Target, a FAM102A-like protein from Bilateria, possibly a single domain: MKKKRFKFQVNFSLEELSSVPFVNGIIFSKVRLLDGGGFSDISTREEVNNHRVKWNTKFCFHCKMSANASTGILDPCMCRVSVRK

Starting antibody Fv, with heavy (HC) and light (LC) variable domains: VH: EVQLQESGPSLVKPSQTLSLTCSVTGDSDDVLEISWIRKFPGNKLEYMGYIDTKGDTEYHPSLKSRISITRDTSKNQYYLQLNSVTTEDTATYYCARRGLDYWGQGTSVTVSS VL: DIVLTQSPATLSVTPGDSVSLSCRASQSVGRFLHWYQQKSHESPRLLIKYASRLESGIPSRFSGSGSGTDFTLSINSVETEDFGMYFCQQQYLEISTFGGGTKLEIK

Predicted structure:
């Protein structure tokens, strides 16, 4: 049984972070694909307001994923979102 | 089929700068994210840092003051620079693709007078 | 800093034995724990990603288990080609760390 590779276009929206443990500051997020490609990018830098940060940042990238040809089940693909100051 | 190959000097004197190159060959659809890892005598591995597809870097905190990872995408080459080396930097140096599923063959570097 | 402690440091076995190698993390890494094999004069080879996902081309006698802080690599019926070093790696943080390794050697 042979695995097949497929190329997907991923549209990823990073909208907001809630329950931020501080009341002010400027923060951003780094989005990094850990499997299936080398995508990495950052969100806008936005101010904390009422323990929330709204980025509303969209990312578009490709991800190569393998699947069992007979079941169609995709291997997991991991993406990391890091919140930074 | 991506292939990685490290190159550079096998002997460096203390206080000098170690400079290594990772050459990437074979078919690749993507700009790579490249990590540098070293293996000390005694089989201890240390993750040194990476350069991502946008050219941004992250370094091991113990190396941050003297390490630099750069690239030349037109040559498909990635570079490691380690300043002010001591004998404790003697190791086999590897480059690897993020996810560490493809590694170069490694290059042995001795730091000695 | 996440410290990974591998035990035992050395494991001497006869081909055909089944073995388990331990990796313990100083804090939870979820399932972001990978296993590598390194034979003499070779580069590390990825065996298992995310604690239990066997990489393509790796023999099914290899398996991984665990999450959080305690992880195990199991080899069912060791073959002569399996002798070498085994390392765990956490990918929970941006800067990864490796365990100190377990040497699997012939008795």
């Amino acid at each position: 049984m042979k695995k097949k590779r497929f190329k997907f276009q991923v549209n990823f929206s990073l909208e907001e972070l809630s329950s931020v443990p501080f009341v002010n500051g400027i923060i951003f997020s780094k989005v990094r694909l850990l499997d299936g490609g080398g995508f990495s990018d950052i969100s806008t830098r936005e101010e904390v307001n009422n323990h929330r940060v709204k980025w509303n940042t969209k990312f578009c990238f490709h991800c190569k994923m393998s699947a069992n040809a007979s079941t169609g089940i995709l291997d997991p693909c991991m993406c990391r979102v890091s919140v930074r100051k | 089929e991506v292939q990685l190959q490290e190159s550079g000097p096998s002997l460096v004197k203390p206080s000098q700068t170690l400079s290594l190159t990772c050459s990437v060959t074979g078919d690749s659809d993507d700009v790579l994210e490249i990590s540098w890892i070293r293996k000390f005598p005694g089989n201890k591995l240390e993750y040194m840092g990476y350069i991502d597809t946008k050219g941004d870097t992250e370094y091991h905190p113990s190396l941050k003051s003297r390490i630099s990872i750069t690239r030349d995408t037109s040559k498909n080459q990635y570079y490691l620079q380690l300043n002010s080396v001591t004998t404790e930097d003697t190791a086999t140096y590897y480059c690897a693709r993020r996810g560490l599923d493809y590694w170069g063959q490694g290059t042995s570097v001795t730091v000695s007078s | 800093d996440i410290v990974l402690t591998q035990s035992p440091a050395t494991l001497s076995v006869t081909p055909g034995d089944s073995v388990s190698l331990s990796c313990r993390a100083s804090q939870s890494v979820g399932r972001f724990l990978h296993w590598y094999q390194q034979k003499s004069h070779e580069s590390p080879r990825l065996l298992i990603k995310y604690a239990s996902r066997l990489e393509s081309g790796i023999p099914s006698r290899f398996s991984g288990s665990g999450s959080g802080t305690d992880f195990t690599l199991s080899i069912n019926s060791v073959e002569t080609e399996d002798f070498g070093m085994y390392f765990c790696q956490q990918q929970y943080l941006e800067i990864s760390t490796f365990g100190g390794g377990t040497k699997l050697e012939i008795k």

Numbering is sequential along each chain. The site combines basic strands with neighbouring loops. HC E33, D52 and E58 form salt bridges with target R32, K30 and R84, respectively, and LC E94 pairs with target R32, R80 and R84. LC K49 and Y50 meet the loop residue D35 of the target. Every structure and binding outcome here is computed, not measured. Each candidate is built from and compared with the reference, the best design up to that point.

Candidate 1 swaps E to D at HC position 33 and ranks about level with the reference, which is retained. The shorter acid still forms the salt bridge with target R32, so either length appears to serve.

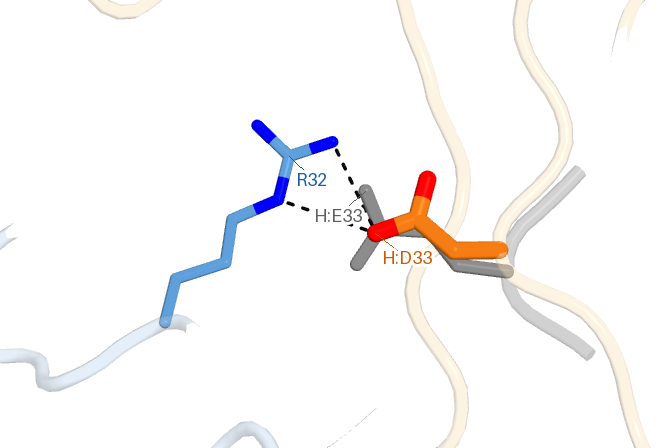
E to D at HC position 33 beside target R32, with the old side chain gray, the new one orange and target residues blue. Dashes in these pictures mark polar contacts in a single prediction; the text follows the consensus of the predictions, so the two can differ.

Candidate 2 combines L to Y at HC position 32 with R to S at LC position 53. It ranks higher and becomes the reference. Neither HC residue holds a steady target contact. LC S53 rests against target P76, replacing the arginine's hydrogen bond to that backbone, and LC Y50 also reaches P76. The smaller residue may let this loop sit closer, although neither swap is isolated.

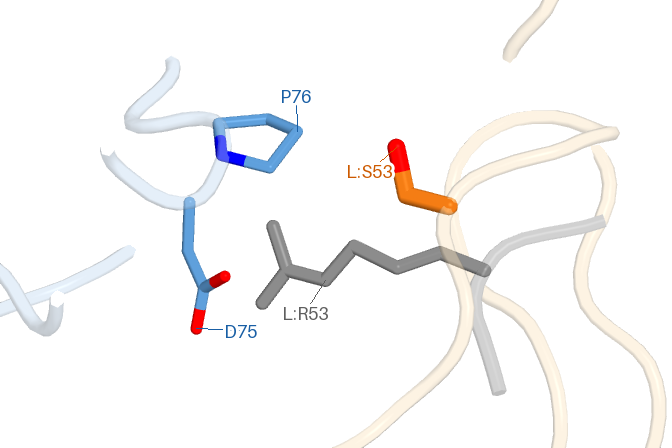
R to S at LC position 53, with target D75 and P76.

Candidate 3 makes three LC swaps: K to Y at position 49, Y to F at 50 and S to G at 53. The predicted loss is large, and no reliable binding mode emerges. The swaps remove the charge and hydroxyl that engage target D35, along with the side chain touching P76. Leaving the aspartate without its partners is a plausible cause.

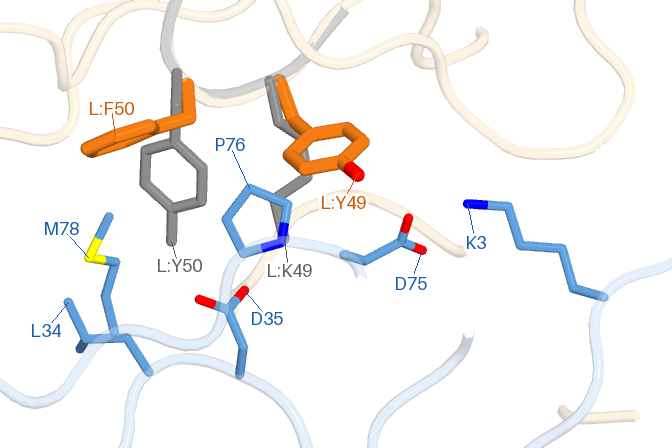
Y to F at LC position 50 and K to Y at 49, overlaid on the reference pose near target D35, P76 and M78.

Candidate 4, with T to S at HC position 53 and Q to D at LC position 91, underperforms in silico. HC S53 preserves the contacts with target G38, and LC D91 adds a salt bridge to target R80. However, HC Y50 loses its packing against target R32, and hydrogen bonds to target S40 and D35 disappear. These losses may outweigh the new charge pair.

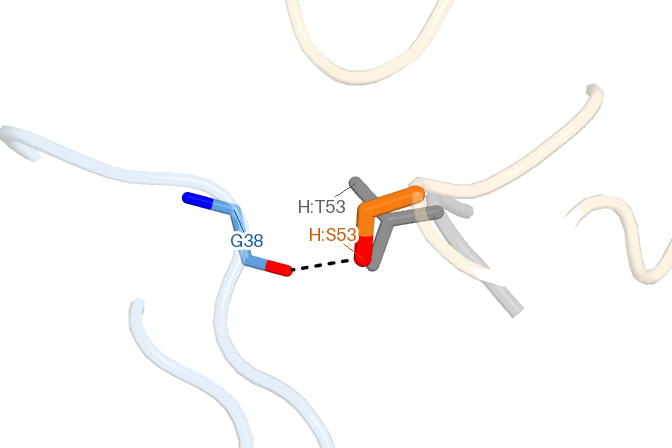
T to S at HC position 53, with target G38.

Candidate 5 swaps S to L at LC position 53 and E to L at LC position 94. It is expected to be a far weaker binder, and its placement is uncertain. LC E94 pairs with target R32, R80 and R84, which leucine cannot do. That is the likelier explanation, though a bulkier residue beside target P76 could contribute.

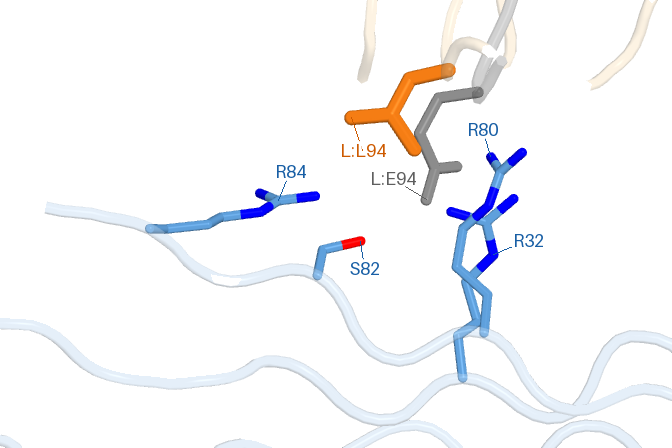
E to L at LC position 94, with target R32, R80 and R84.

Candidate 6 changes Y to F at HC position 50 and Y to N at LC position 50, and ranks far lower, without a dependable pose. Phenylalanine lacks the hydroxyl through which HC Y50 can bond to target R32. Asparagine lacks the ring that LC Y50 lays across target D35, P76 and M78. Either loss could be responsible.

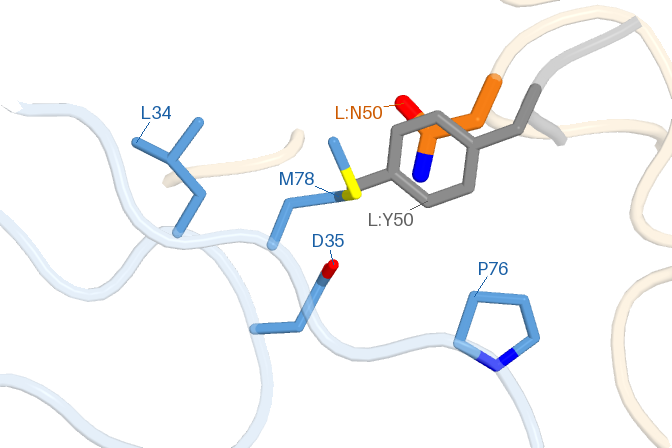
Y to N at LC position 50, with target D35, P76 and M78.

Candidate 7 carries S to V at LC position 53 and L to F at LC position 54. The pair is predicted to improve binding and is carried forward. LC V53 covers target D75 as well as P76. Where leucine only grazes target K3, LC F54 contacts M1 and bonds to K3 through its backbone. LC G57 and I58 also gain backbone hydrogen bonds with target M1. Engaging the target's N-terminus may compensate for salt bridges lost at target D35 and R84.

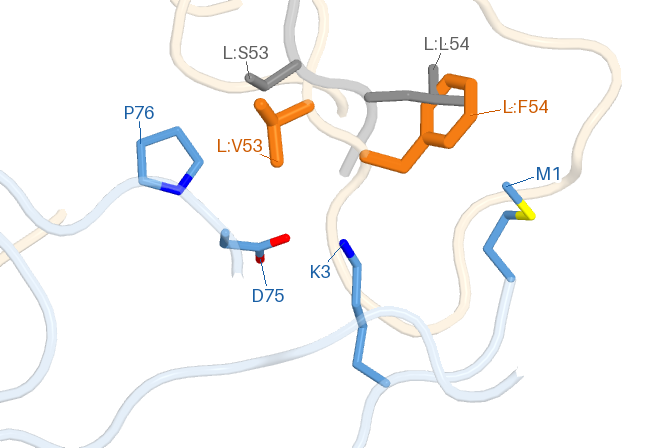
S to V at LC position 53 and L to F at 54, with target M1, K3, D75 and P76.

Candidate 8 introduces I to V at HC position 34, K to L at HC position 54 and Q to R at LC position 91. It outperforms the reference in silico and replaces it. HC V34, like isoleucine, has no steady target contact, HC L54 still lies against target S40 and D41, and LC R91 keeps the backbone bond to target R80. New packing between HC R98 and target L33, and between LC S60 and target M1, may help, but no single swap can be credited.

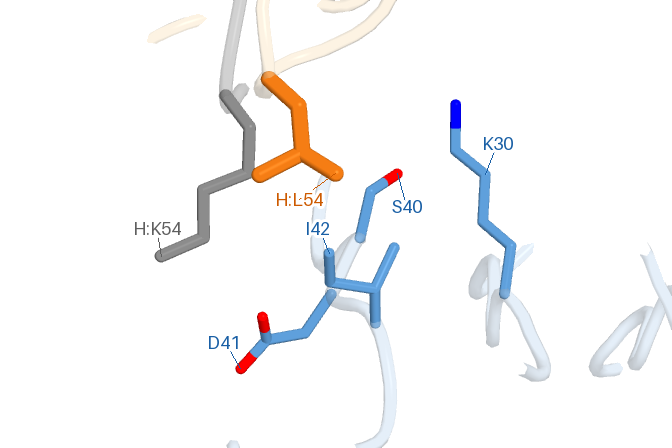
K to L at HC position 54, with target S40 and D41.

Candidate 9 swaps only Y to R at LC position 50, and is predicted to impair binding severely, leaving no trustworthy pose. Although arginine could in principle pair with target D35, tyrosine both bonds to it and covers target P76 and M78. This partly nonpolar patch appears to favor an aromatic ring with a polar tip.

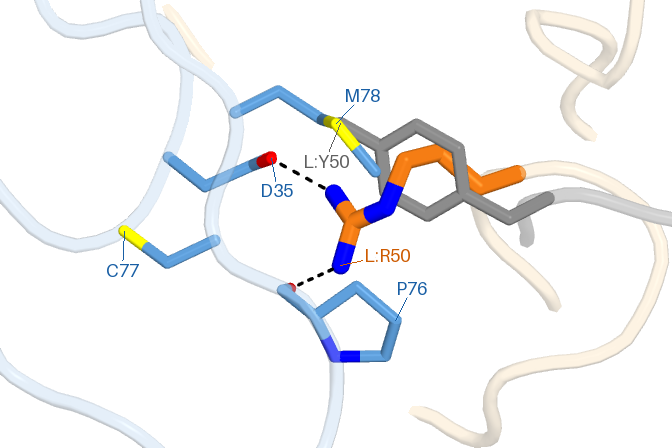
Y to R at LC position 50, with target D35, P76 and M78.

Candidate 10 pairs D to W at HC position 52 with F to M at LC position 54, for a predicted loss. HC W52 touches target R32, G38 and S40 but gives up the salt bridge to K30. Neighbouring HC T53 loses its hold on target G38 and S40, possibly through crowding. LC M54 also leaves target M1 and only brushes K3, so both swaps remain suspect.

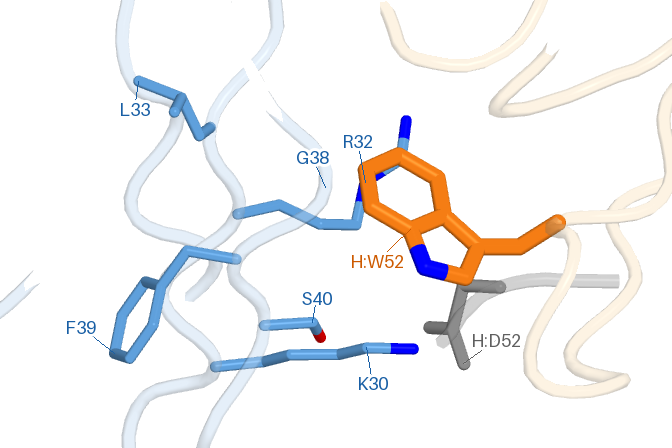
D to W at HC position 52, with target K30, R32, G38 and S40.

Candidate 11, L to D at HC position 100, is expected to be a stronger binder and becomes the reference. Neither residue contacts the target steadily, so the effect is probably indirect. Adjacent HC G99 gains a backbone hydrogen bond with target G36, and HC T53 gains a bond to target S40 while losing one to G38. HC R98 releases target L33. A shift in the CDR-H3 loop could account for this.

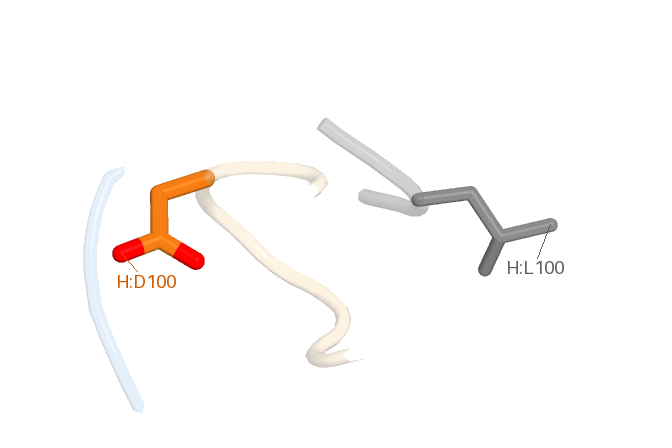
L to D at HC position 100, with the earlier binder overlaid on the new pose and no target residue near enough to draw.

Candidate 12 swaps Y to Q at HC position 32 and T to N at HC position 53, and ranks lower. HC Y32, which by now rests on target G37, gives way to a glutamine touching G38. HC N53 keeps the bonds to target S40 but leaves G38, and the bond from HC G99 to target G36 disappears. A poorer fit to this glycine-rich loop may be the cause.

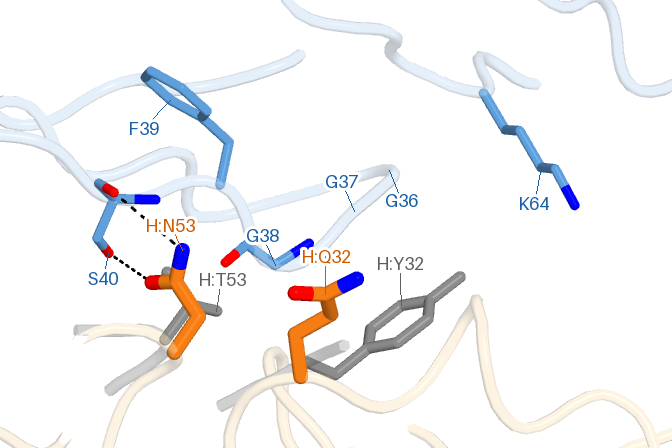
T to N at HC position 53 and Y to Q at 32, with target G36, G37, G38 and S40.

Candidate 13 combines D to Y at HC position 52 with Y to Q at LC position 92 and underperforms by a wide margin in silico. LC Q92 retains the backbone bond to target R80. HC Y52 bonds to target R32 but forfeits the K30 salt bridge, and HC T53 again loses target G38 and S40. The resemblance to candidate 10 suggests that an aromatic residue fits poorly here, though neither candidate tests it alone.

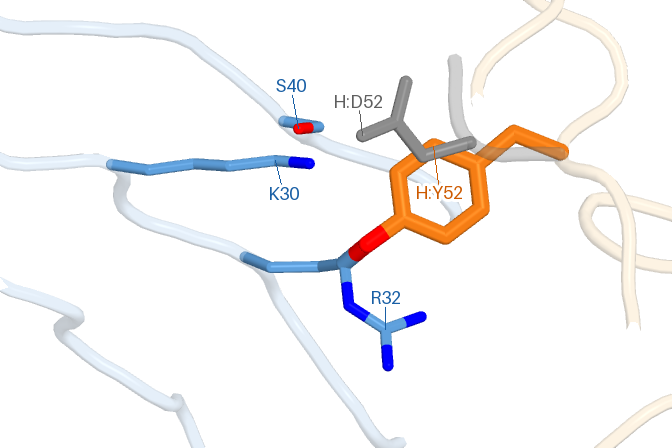
D to Y at HC position 52, with target K30, R32 and S40.

Candidate 14 swaps E to N at HC position 33, giving a large predicted loss. The salt bridge with target R32 dwindles to a glancing contact, and contacts with target G36 and G37 vanish. Since the similarly sized aspartate is tolerated in candidate 1, charge probably matters more than length.

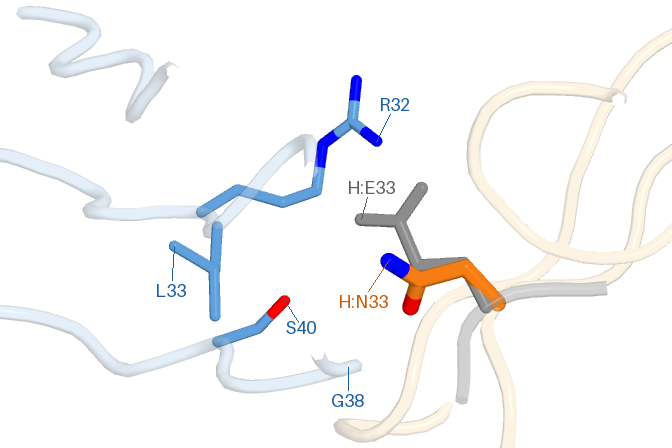
E to N at HC position 33, with target R32, L33, G38 and S40.

Candidate 15 reverts F to L at LC position 54, with essentially no predicted change, and the reference stands. Leucine loses the packing against target M1 and K3 but keeps the backbone bond to K3. The ring therefore seems dispensable in this setting.

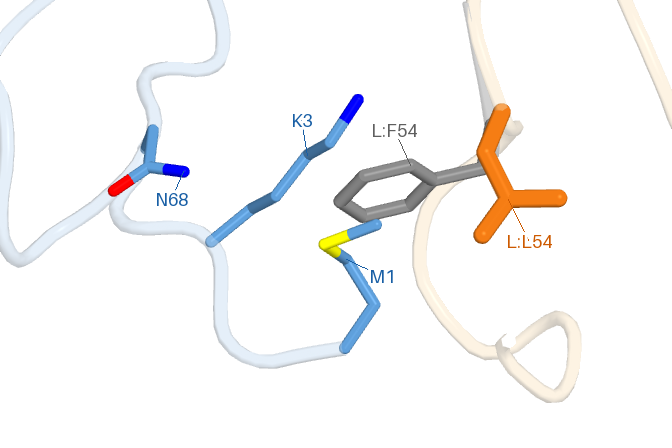
F to L at LC position 54, with target M1 and K3.

Candidate 16 makes three HC swaps: Y to R at position 50, R to G at 98 and G to I at 99. It ranks lower. Removing HC R98 relieves one like-charge encounter with target R32, but HC R50 creates another and loses the tyrosine's hydrogen bond. HC I99 takes over contact with target L34 while losing the backbone bond to G36. The lost bonds and relocated repulsion may share the blame.

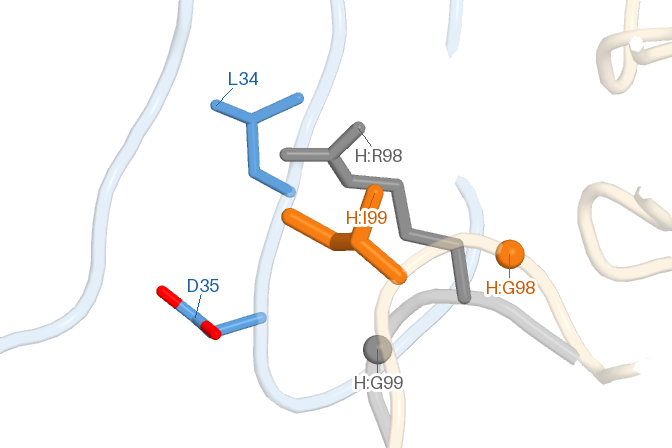
G to I at HC position 99 and R to G at 98, with the earlier binder overlaid on the new pose near target L34 and D35.

The best design overall is candidate 11, which ranks far above the start and has a confidently predicted interface. It carries HC Y32, V34, L54 and D100, and LC V53, F54 and R91.

Its sequence: VH: EVQLQESGPSLVKPSQTLSLTCSVTGDSDDVYEVSWIRKFPGNKLEYMGYIDTLGDTEYHPSLKSRISITRDTSKNQYYLQLNSVTTEDTATYYCARRGDDYWGQGTSVTVSS VL: DIVLTQSPATLSVTPGDSVSLSCRASQSVGRFLHWYQQKSHESPRLLIKYASVFESGIPSRFSGSGSGTDFTLSINSVETEDFGMYFCQQRYLEISTFGGGTKLEIK

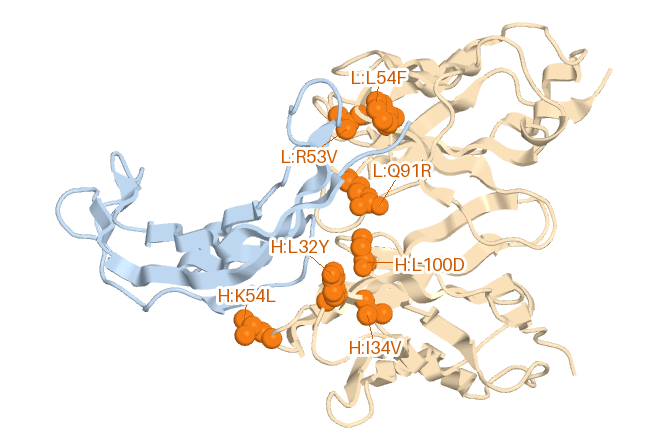
The final complex, with the target pale blue, the binder pale orange and side chains that differ from the start as orange spheres.

The predictions favor acids facing the target's basic strands: HC 33 against R32, HC 52 against K30, and LC 94 against R32 and R80. They favor tyrosine at LC 50, spanning target D35, P76 and M78, and probably at HC 50 beside target R32. Single swaps support HC 33 and LC 50 most directly. The preferred design also places a compact valine at LC 53 against target P76, engages the target's N-terminus largely through backbone bonds, and fits the glycine-rich loop with HC Y32, T53 and G99, apparently helped indirectly by HC D100. The changes to avoid are neutralizing those acids, replacing LC Y50 and, less certainly, putting an aromatic residue at HC 52 or an arginine at HC 50.